# Mutating an antibody Fv against restriction endonuclease subunit S

The target was a bacterial restriction endonuclease subunit S, possibly a single domain of it: MLPEKGETEPKVRFTNFSDAWQQRKLEQLGNIYTGNTPSTMDKTNWIDNKMGYVWVTPTDINNLTISNSEKHLSSKGWSKARTVPVNSVLITCIASIGKNTMNTVPAAFNQQINAIVPEENNAYFILTIMEKETKRLVGLAGKTATSIINKREFKKFVLLVPNIDEQIKIKTFFQYFDNNIDLCKQKLGKLQTLKKAFLQKMFM

The starting Fv, numbered sequentially along each chain, was: VH: EVQLQQSGPVLVKPGASVKISCKASGYSSSSFVVHWVRQSNGKSLEWIGRIEPGARFTSYKHNFKDKASLTVDKSSSTAYMELHSLTSEDSAVYYCARLRSRYWGQGTTLTVSS VL: QAVVTQESALTTSPGETVTLTCRSSTGAEGDKQDVNWVQEKPDHLFTGLIAGDDNRLPGVPARFSGSLIGDKAALTITGAQTEDEAIYFCALTEENWVVFGGGTKLTVL

Co-folded model of the target and the binder:
Amino acid sequence: MLPEKGETEPKVRFTNFSDAWQQRKLEQLGNIYTGNTPSTMDKTNWIDNKMGYVWVTPTDINNLTISNSEKHLSSKGWSKARTVPVNSVLITCIASIGKNTMNTVPAAFNQQINAIVPEENNAYFILTIMEKETKRLVGLAGKTATSIINKREFKKFVLLVPNIDEQIKIKTFFQYFDNNIDLCKQKLGKLQTLKKAFLQKMFM
Amino acid sequence: EVQLQQSGPVLVKPGASVKISCKASGYSSSSFVVHWVRQSNGKSLEWIGRIEPGARFTSYKHNFKDKASLTVDKSSSTAYMELHSLTSEDSAVYYCARLRSRYWGQGTTLTVSS
Amino acid sequence: QAVVTQESALTTSPGETVTLTCRSSTGAEGDKQDVNWVQEKPDHLFTGLIAGDDNRLPGVPARFSGSLIGDKAALTITGAQTEDEAIYFCALTEENWVVFGGGTKLTVL
């Protein structure tokens, strides 16, 4: 579904799509924002309640989508934070580089993360292609003495992308697989729990 | 295709406030970034500020921090700039623009006269 | 705050290639900023040309190109046309601020 290196068309493609994919920098796919950290010395920016506002750090990024975080902002902290709407793509660019996620709630995020707010492009599609391109993105940091991709390097990172209609078809296909993988993980967890319960009861 | 339509010219007295509108046609996304710029006699362009409603992000040039207030009505895809405590030095043509597209608003002439 | 300098005026002829430059007083800090180019035609008709240093905006003629040359940004018009006679502003853009140059008046004779 995605082109191989050096090609402008995927080898497997939905019917009725024939245009060559176009090179686009990340900055051409949407608006890019770097996160921040509201002052931690001002405790009124923060709240010890998971009903507070989401503030994502790299350690919170463990799945393709994210809806909560370890730390939360109060309304005051939220007003001082860089935020993005639902269906933005969050990508780590300092230290734990190349962790990608899509927020399903409005979210703030720290300075180690750059977010893409898509414009005439699909967020899940961008997430999917960035998962494929992780090694190439990380390779930019390997050319420096530090584990950093600066904002300019991030913004200028090039992808091959189709038009929006094809992006939606592709994202729907991969979203189907991602959902089924999650269901399989849930079944595995339930079976493991059941096995543990039987082992305890059968050998008492 | 995005087009930016601004409200008409305004004549006000010193000390007044005015609200200039900028409606984006063919665009309704909350990811829309709007910049505000003015051009005074002498041909210079001066950036006033920007607003990104989806990111809940607004920034101002320092000298406009207390002069201008930027807002967006998402339901009508309309950006607004309110200018406060106007003086004759605020007389200019005011533009809205989206810097990631070729389209600028047509301009709103503000005249502040006693 | 940064000062952005442009040529005050340039003259070219139809079919020639002309390059306008844009220099920042803080040019050594250029990897944090992007350069945009804007055209002003008579009666205050503003049109964006280039964003992000070199990204030609949709609908802008292919004869317009943006580039970075050292600490300077450049707008190149390859094969200038009489309708390209205009004032051209560069804008140094950063997430929290924008600074415009004084503009270059391009005459096409």

Every structure here, and every gain, loss or tie, was computed rather than measured.

## Candidate 1

We begin with heavy-chain Ala55 to Lys and Phe57 to Trp, and the modelled interface deteriorated. Both original CDR-H2 residues had rested against target Tyr33, and neither replacement did. Position 55 also lost its backbone hydrogen bond to target Thr83.

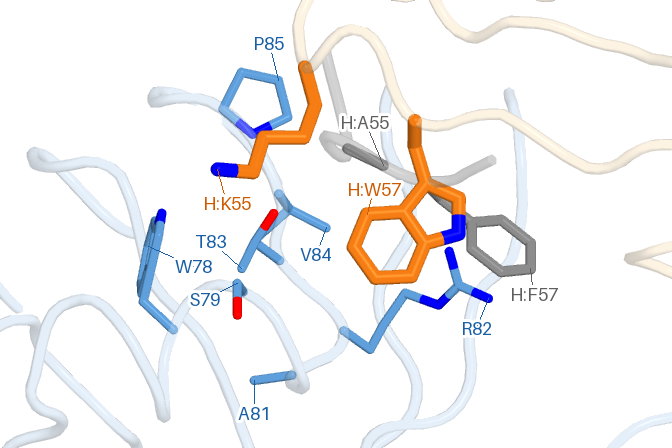
Heavy-chain Ala55 to Lys and Phe57 to Trp near target Arg82 and Thr83, with old side chains gray, new ones orange and target residues blue. Only one of the repeated predictions is pictured each time, with dashes for its possible hydrogen bonds; the text counts only contacts that most of the models share.

## Candidate 2

With heavy-chain Ala55 to Ile, plus light-chain Asp34 to Trp and Asn96 to Trp, the modelled interface deteriorated. The antibody shifted, and none of the new residues held a contact. Asp34's salt bridges to target Arg152, Lys155 and Lys156 were gone.

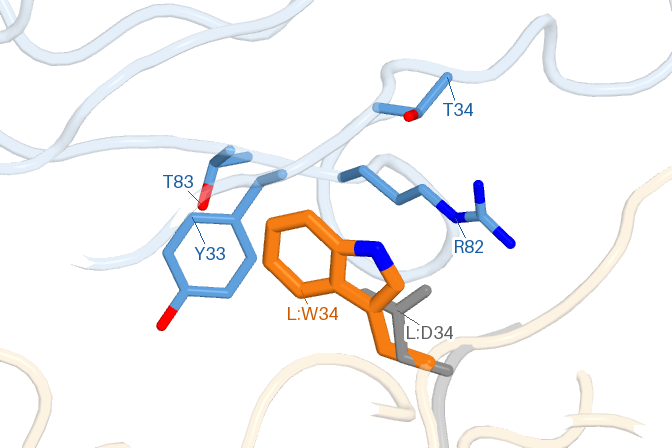
Light-chain Asp34 to Trp, with the old binder overlaid on the new pose and target Tyr33 and Arg82 drawn.

## Candidate 3

Next came heavy-chain Ser31 to Asn and Phe32 to Tyr, with light-chain Asn55 to Asp. The modelled interface improved, making this the incumbent.

In CDR-H1, where serine had only grazed the surface, asparagine lay against target Val117 and hydrogen-bonded to the Pro118 backbone. Tyr32 brushed target Glu119. In CDR-L2, Asp55 turned a hydrogen bond with target Lys25 into a salt bridge, despite sitting near target Glu27. Any of these could have helped.

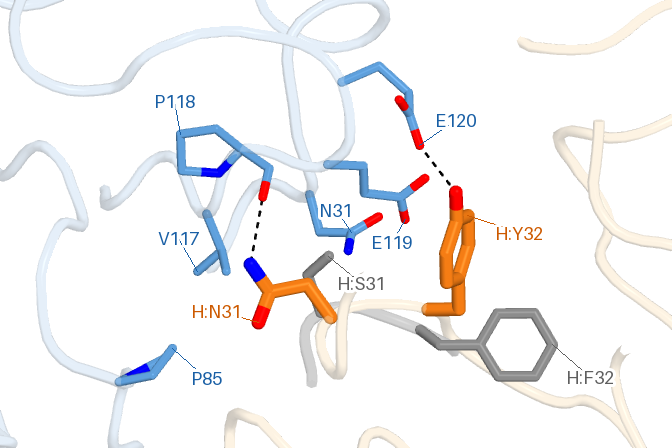
Heavy-chain Ser31 to Asn and Phe32 to Tyr beside target Val117, Pro118 and Glu119.

## Candidate 4

Heavy-chain Arg56 to Lys, with light-chain Asp34 to Glu and Gly52 to Ser, made the modelled interface deteriorate sharply. Glu34 kept the salt bridge to target Lys155 but lost those to Arg152 and Lys156, while Ser52 hydrogen-bonded to target Glu27. Lys56 lost a faint contact. Conservative chemistry, you see, need not preserve geometry.

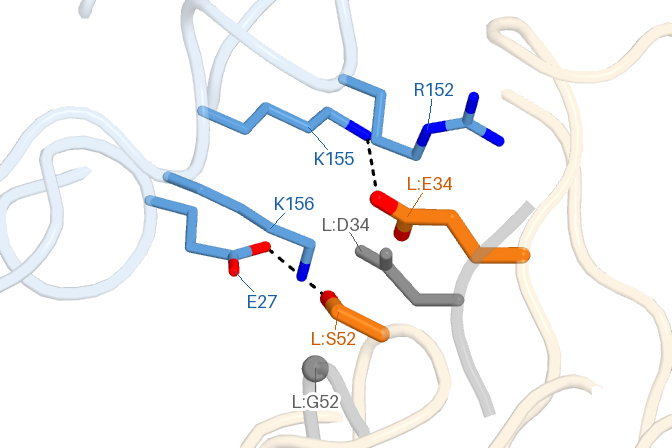
Light-chain Asp34 to Glu and Gly52 to Ser among target Glu27, Arg152, Lys155 and Lys156.

## Candidate 5

Pairing heavy-chain Phe57 to Trp with light-chain Asp34 to Ser left the modelled interface essentially unchanged. Trp57 touched target Arg82 but not Tyr33. Serine gave up aspartate's salt bridges, but also its repulsion from target Glu27, and light-chain Asp31 and Asn96 gained hydrogen bonds. These effects may have cancelled.

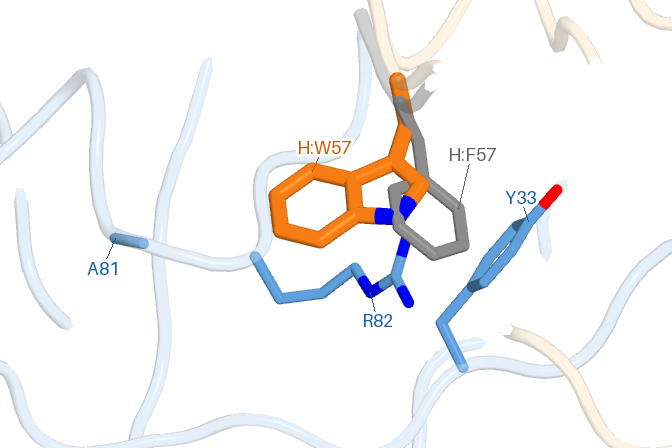
Heavy-chain Phe57 to Trp near target Tyr33 and Arg82.

## Candidate 6

The mutations were heavy-chain Asn31 to Asp and Arg56 to Tyr, and light-chain Asp53 to Arg. The modelled interface deteriorated. Reversing the charge at 53 removed salt bridges to target Arg152 and Lys156, a plausible cost. The antibody also moved, with Asp31 leaving target Val117 for Pro85 and Tyr56 meeting target Lys80.

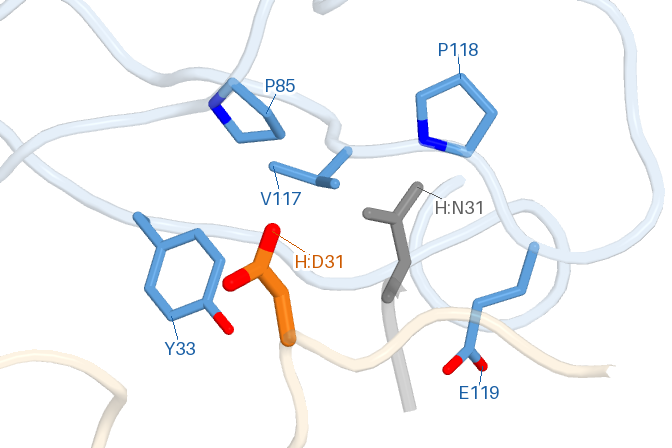
Heavy-chain Asn31 to Asp with target Tyr33, Pro85 and Val117.

## Candidate 7

After heavy-chain Ala55 to Asn and light-chain Asp34 to Ser, the modelled interface improved, and we had a new incumbent. Asn55 hydrogen-bonded to both side chain and backbone of target Thr83 and nestled against Val84 and Pro85. Heavy-chain Glu52 gained a salt bridge to target Arg82, while Ser34 merely skimmed target Lys155.

A compact amide seemed to suit this loop's exposed polar groups. Since Ser34 had also appeared in a tie, Asn55 was the likelier contributor, though it was never tested alone.

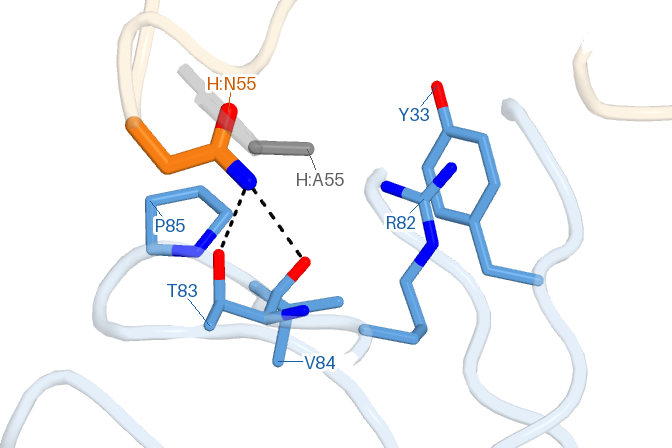
Heavy-chain Ala55 to Asn against target Thr83, Val84 and Pro85.

## Candidate 8

Heavy-chain Asn31 to Arg and Val33 to Thr came with light-chain Asp54 to Pro, and the modelled interface deteriorated badly. Proline could not replace the salt bridge to target Lys25. In an altered pose, Arg31 reached the backbone of target Val86 and Asn87 and Thr33 bonded to target Glu119, but heavy-chain Glu52 lost its pairing with target Arg82.

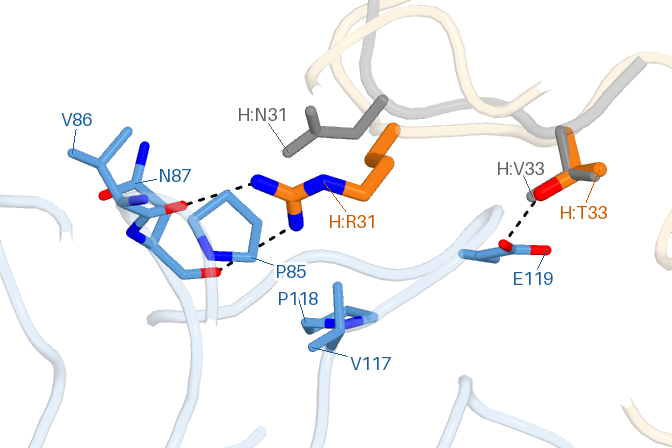
Heavy-chain Asn31 to Arg and Val33 to Thr near target Val86, Asn87 and Glu119, with the old binder overlaid on the new pose.

## Candidate 9

Heavy-chain Val33 to Gly and Glu52 to Ala produced a large deterioration in the modelled interface. Glu52 had hydrogen-bonded to target Tyr33, leaned on it and paired with target Arg82. Alanine, short and uncharged, kept only a glancing touch. Glycine shed some of valine's already marginal contacts.

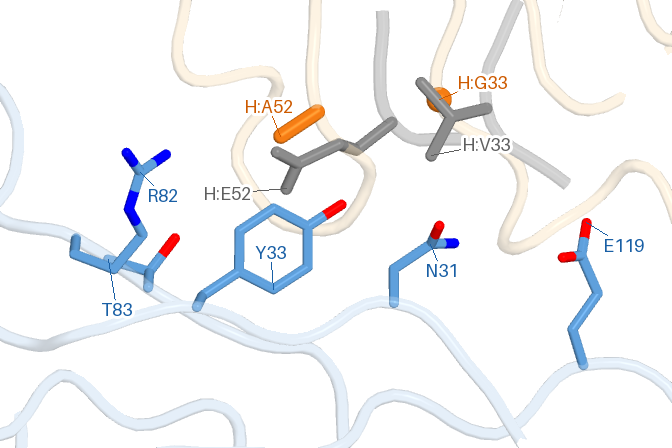
Heavy-chain Glu52 to Ala and Val33 to Gly with target Asn31, Tyr33 and Arg82.

## Candidate 10

When heavy-chain Tyr32 to Leu accompanied heavy-chain Glu52 to Ala, the modelled interface deteriorated. Glu52's polar contacts vanished again, and leucine failed to reach target Glu119, against which the tyrosine had by now settled.

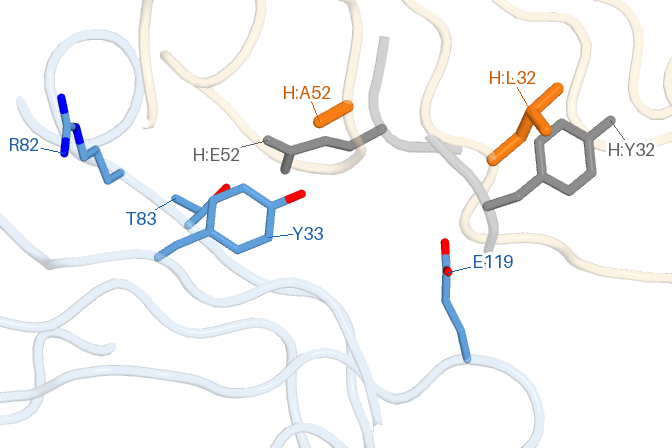
Heavy-chain Glu52 to Ala and Tyr32 to Leu with target Tyr33, Arg82 and Glu119.

## Candidate 11

Heavy-chain Asn31 to Leu and light-chain Gly30 to Tyr made little difference to the modelled interface. Position 30 bonded to target Arg152 through its backbone, which tyrosine could also do. Leu31 lost target Val117 and Pro118, so asparagine's contacts there were perhaps dispensable.

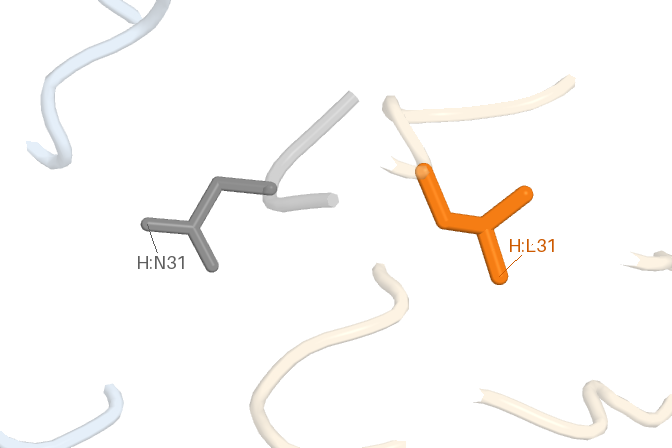
Heavy-chain Asn31 to Leu, with the old binder overlaid on the new pose and no target residue close enough to draw.

## Candidate 12

Combining heavy-chain Glu52 to Ala and Phe57 to Trp, we saw the modelled interface deteriorate markedly. Trp57 covered target Tyr33 as well as Arg82, but the glutamate's hydrogen bond and salt bridge were missing. Every candidate with Ala52 had fallen behind, suggesting that Glu52 mattered.

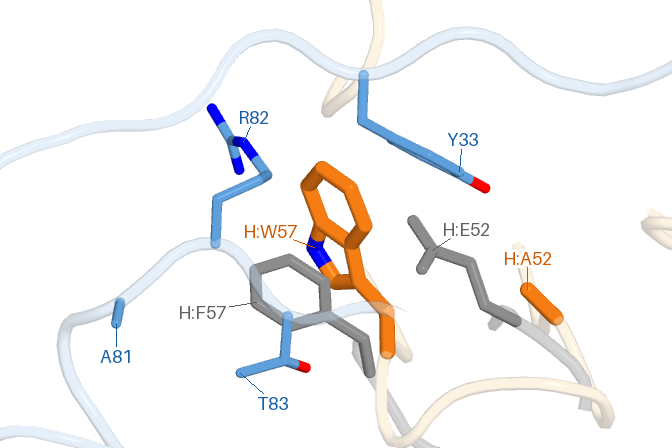
Heavy-chain Phe57 to Trp and Glu52 to Ala beside target Tyr33 and Arg82.

## Candidate 13

With heavy-chain Phe57 to Tyr and light-chain Glu95 to Asp, the modelled interface held steady. The new ring still lay against target Arg82. In CDR-L3, the shorter acid lost its salt bridge to that arginine but kept target Tyr33, Thr34 and Lys151.

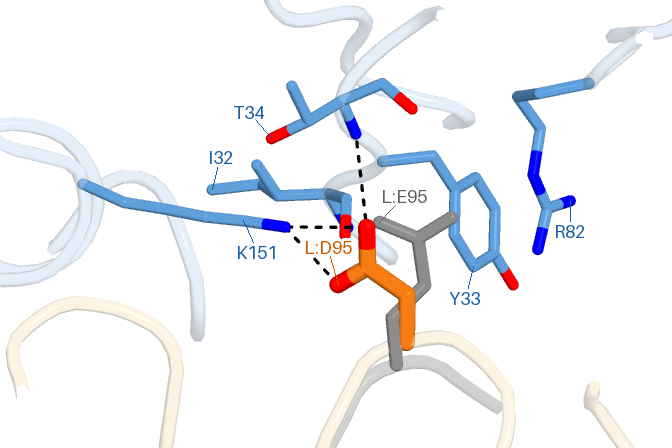
Light-chain Glu95 to Asp among target Tyr33, Thr34, Arg82 and Lys151.

## Candidate 14

Heavy-chain Ser28 to Lys and light-chain Ala28 to Glu left the modelled interface much as it was. Both sat at the rim, near target Glu120 and Arg152 respectively, and neither new charge formed a salt bridge.

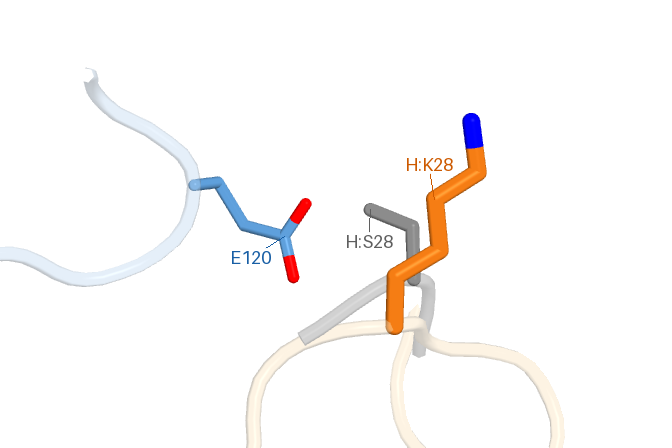
Heavy-chain Ser28 to Lys near target Glu120.

## Candidate 15

Under light-chain Ser34 to Arg and Glu95 to Asp, the modelled interface deteriorated steeply. Arg34 paired with target Glu27, but Asp95 now retained only target Lys151. Because Asp95 had been tolerated earlier, the arginine was the likelier problem, perhaps too long and positive for this basic patch.

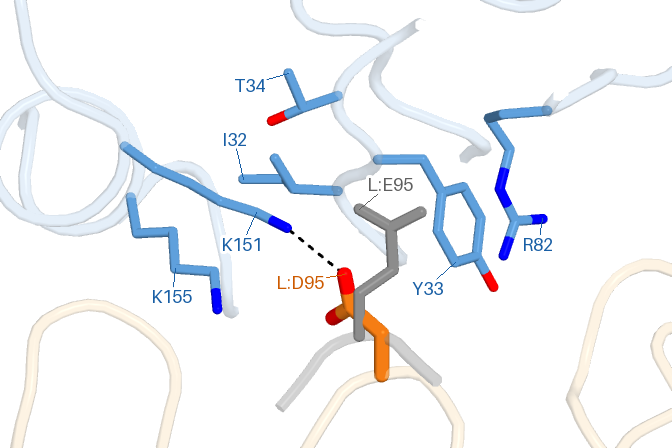
Light-chain Glu95 to Asp with target Tyr33, Thr34 and Lys151.

## Candidate 16

Heavy-chain Asn31 to Asp and light-chain Asp31 to Tyr brought a severe deterioration of the modelled interface. The light-chain residue lost its contact with target Asn150 and its backbone bond to Arg152. The antibody docked differently, placing the new heavy-chain aspartate by target Asn122 and Ile168. Either mutation could have caused the move.

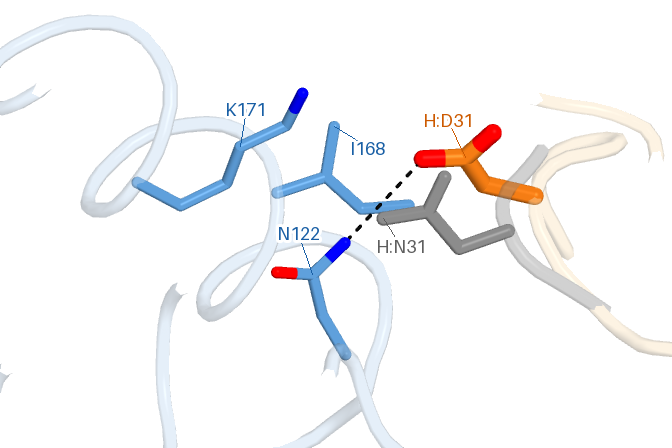
Heavy-chain Asn31 to Asp near target Asn122 and Ile168, with the old binder overlaid on the new pose.

## Candidate 17

Heavy-chain Arg50 to Leu, Gly54 to Phe and Arg100 to Ser left the modelled interface about level. Phe54 spread across target Tyr33, Val84 and Pro85. Leu50 lost a hydrogen bond to target Tyr33 but removed a positive charge near Arg82. In CDR-H3, Ser100 exchanged a salt bridge with target Glu27 for a hydrogen bond to Glu119. New packing may have offset the losses.

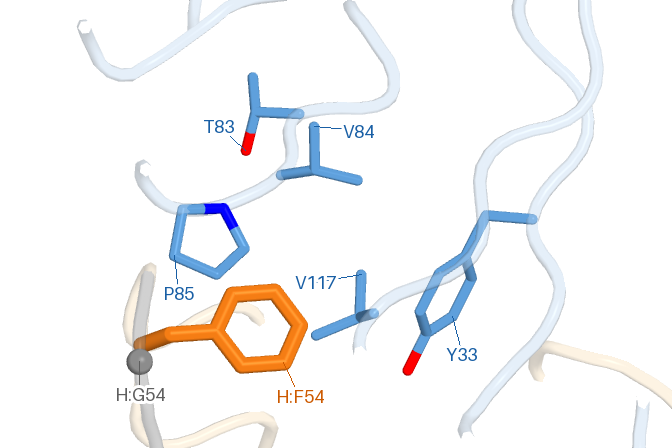
Heavy-chain Gly54 to Phe against target Tyr33, Val84 and Pro85.

## What the predictions favored

Candidate 7 finished as the best design, with a confidently modelled interface greatly improved over the start. It carried heavy-chain Asn31, Tyr32 and Asn55, and light-chain Ser34 and Asp55.

Its sequence was: VH: EVQLQQSGPVLVKPGASVKISCKASGYSSSNYVVHWVRQSNGKSLEWIGRIEPGNRFTSYKHNFKDKASLTVDKSSSTAYMELHSLTSEDSAVYYCARLRSRYWGQGTTLTVSS VL: QAVVTQESALTTSPGETVTLTCRSSTGAEGDKQSVNWVQEKPDHLFTGLIAGDDDRLPGVPARFSGSLIGDKAALTITGAQTEDEAIYFCALTEENWVVFGGGTKLTVL

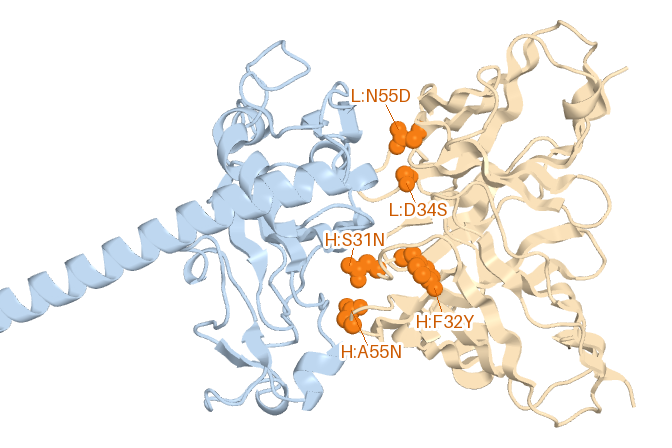
The final complex, with the target pale blue, the binder pale orange and side chains differing from the start as orange spheres.

So what did this target want? Around its Tyr33 and Arg82, the predictions favored glutamate at heavy-chain 52, supported by an aromatic at heavy-chain 57 and an acid at light-chain 95. Its Thr83 loop suited asparagine at heavy-chain 55, whereas candidates with lysine or isoleucine there lost ground. Its Glu119 was met by heavy-chain Tyr32 and Arg98.

Opposite target Lys25, Arg152 and Lys156, the predictions favored aspartates at light-chain 53 to 55, with the CDR-L1 backbone holding Arg152. Light-chain 34 did best small, as serine or aspartate.

Most mutations came in groups that left individual blame uncertain. With that caution, the things to avoid were shortening heavy-chain Glu52 to alanine, charging heavy-chain 31, lengthening light-chain 34 beyond aspartate, and removing the acids at light-chain 31, 53 or 54.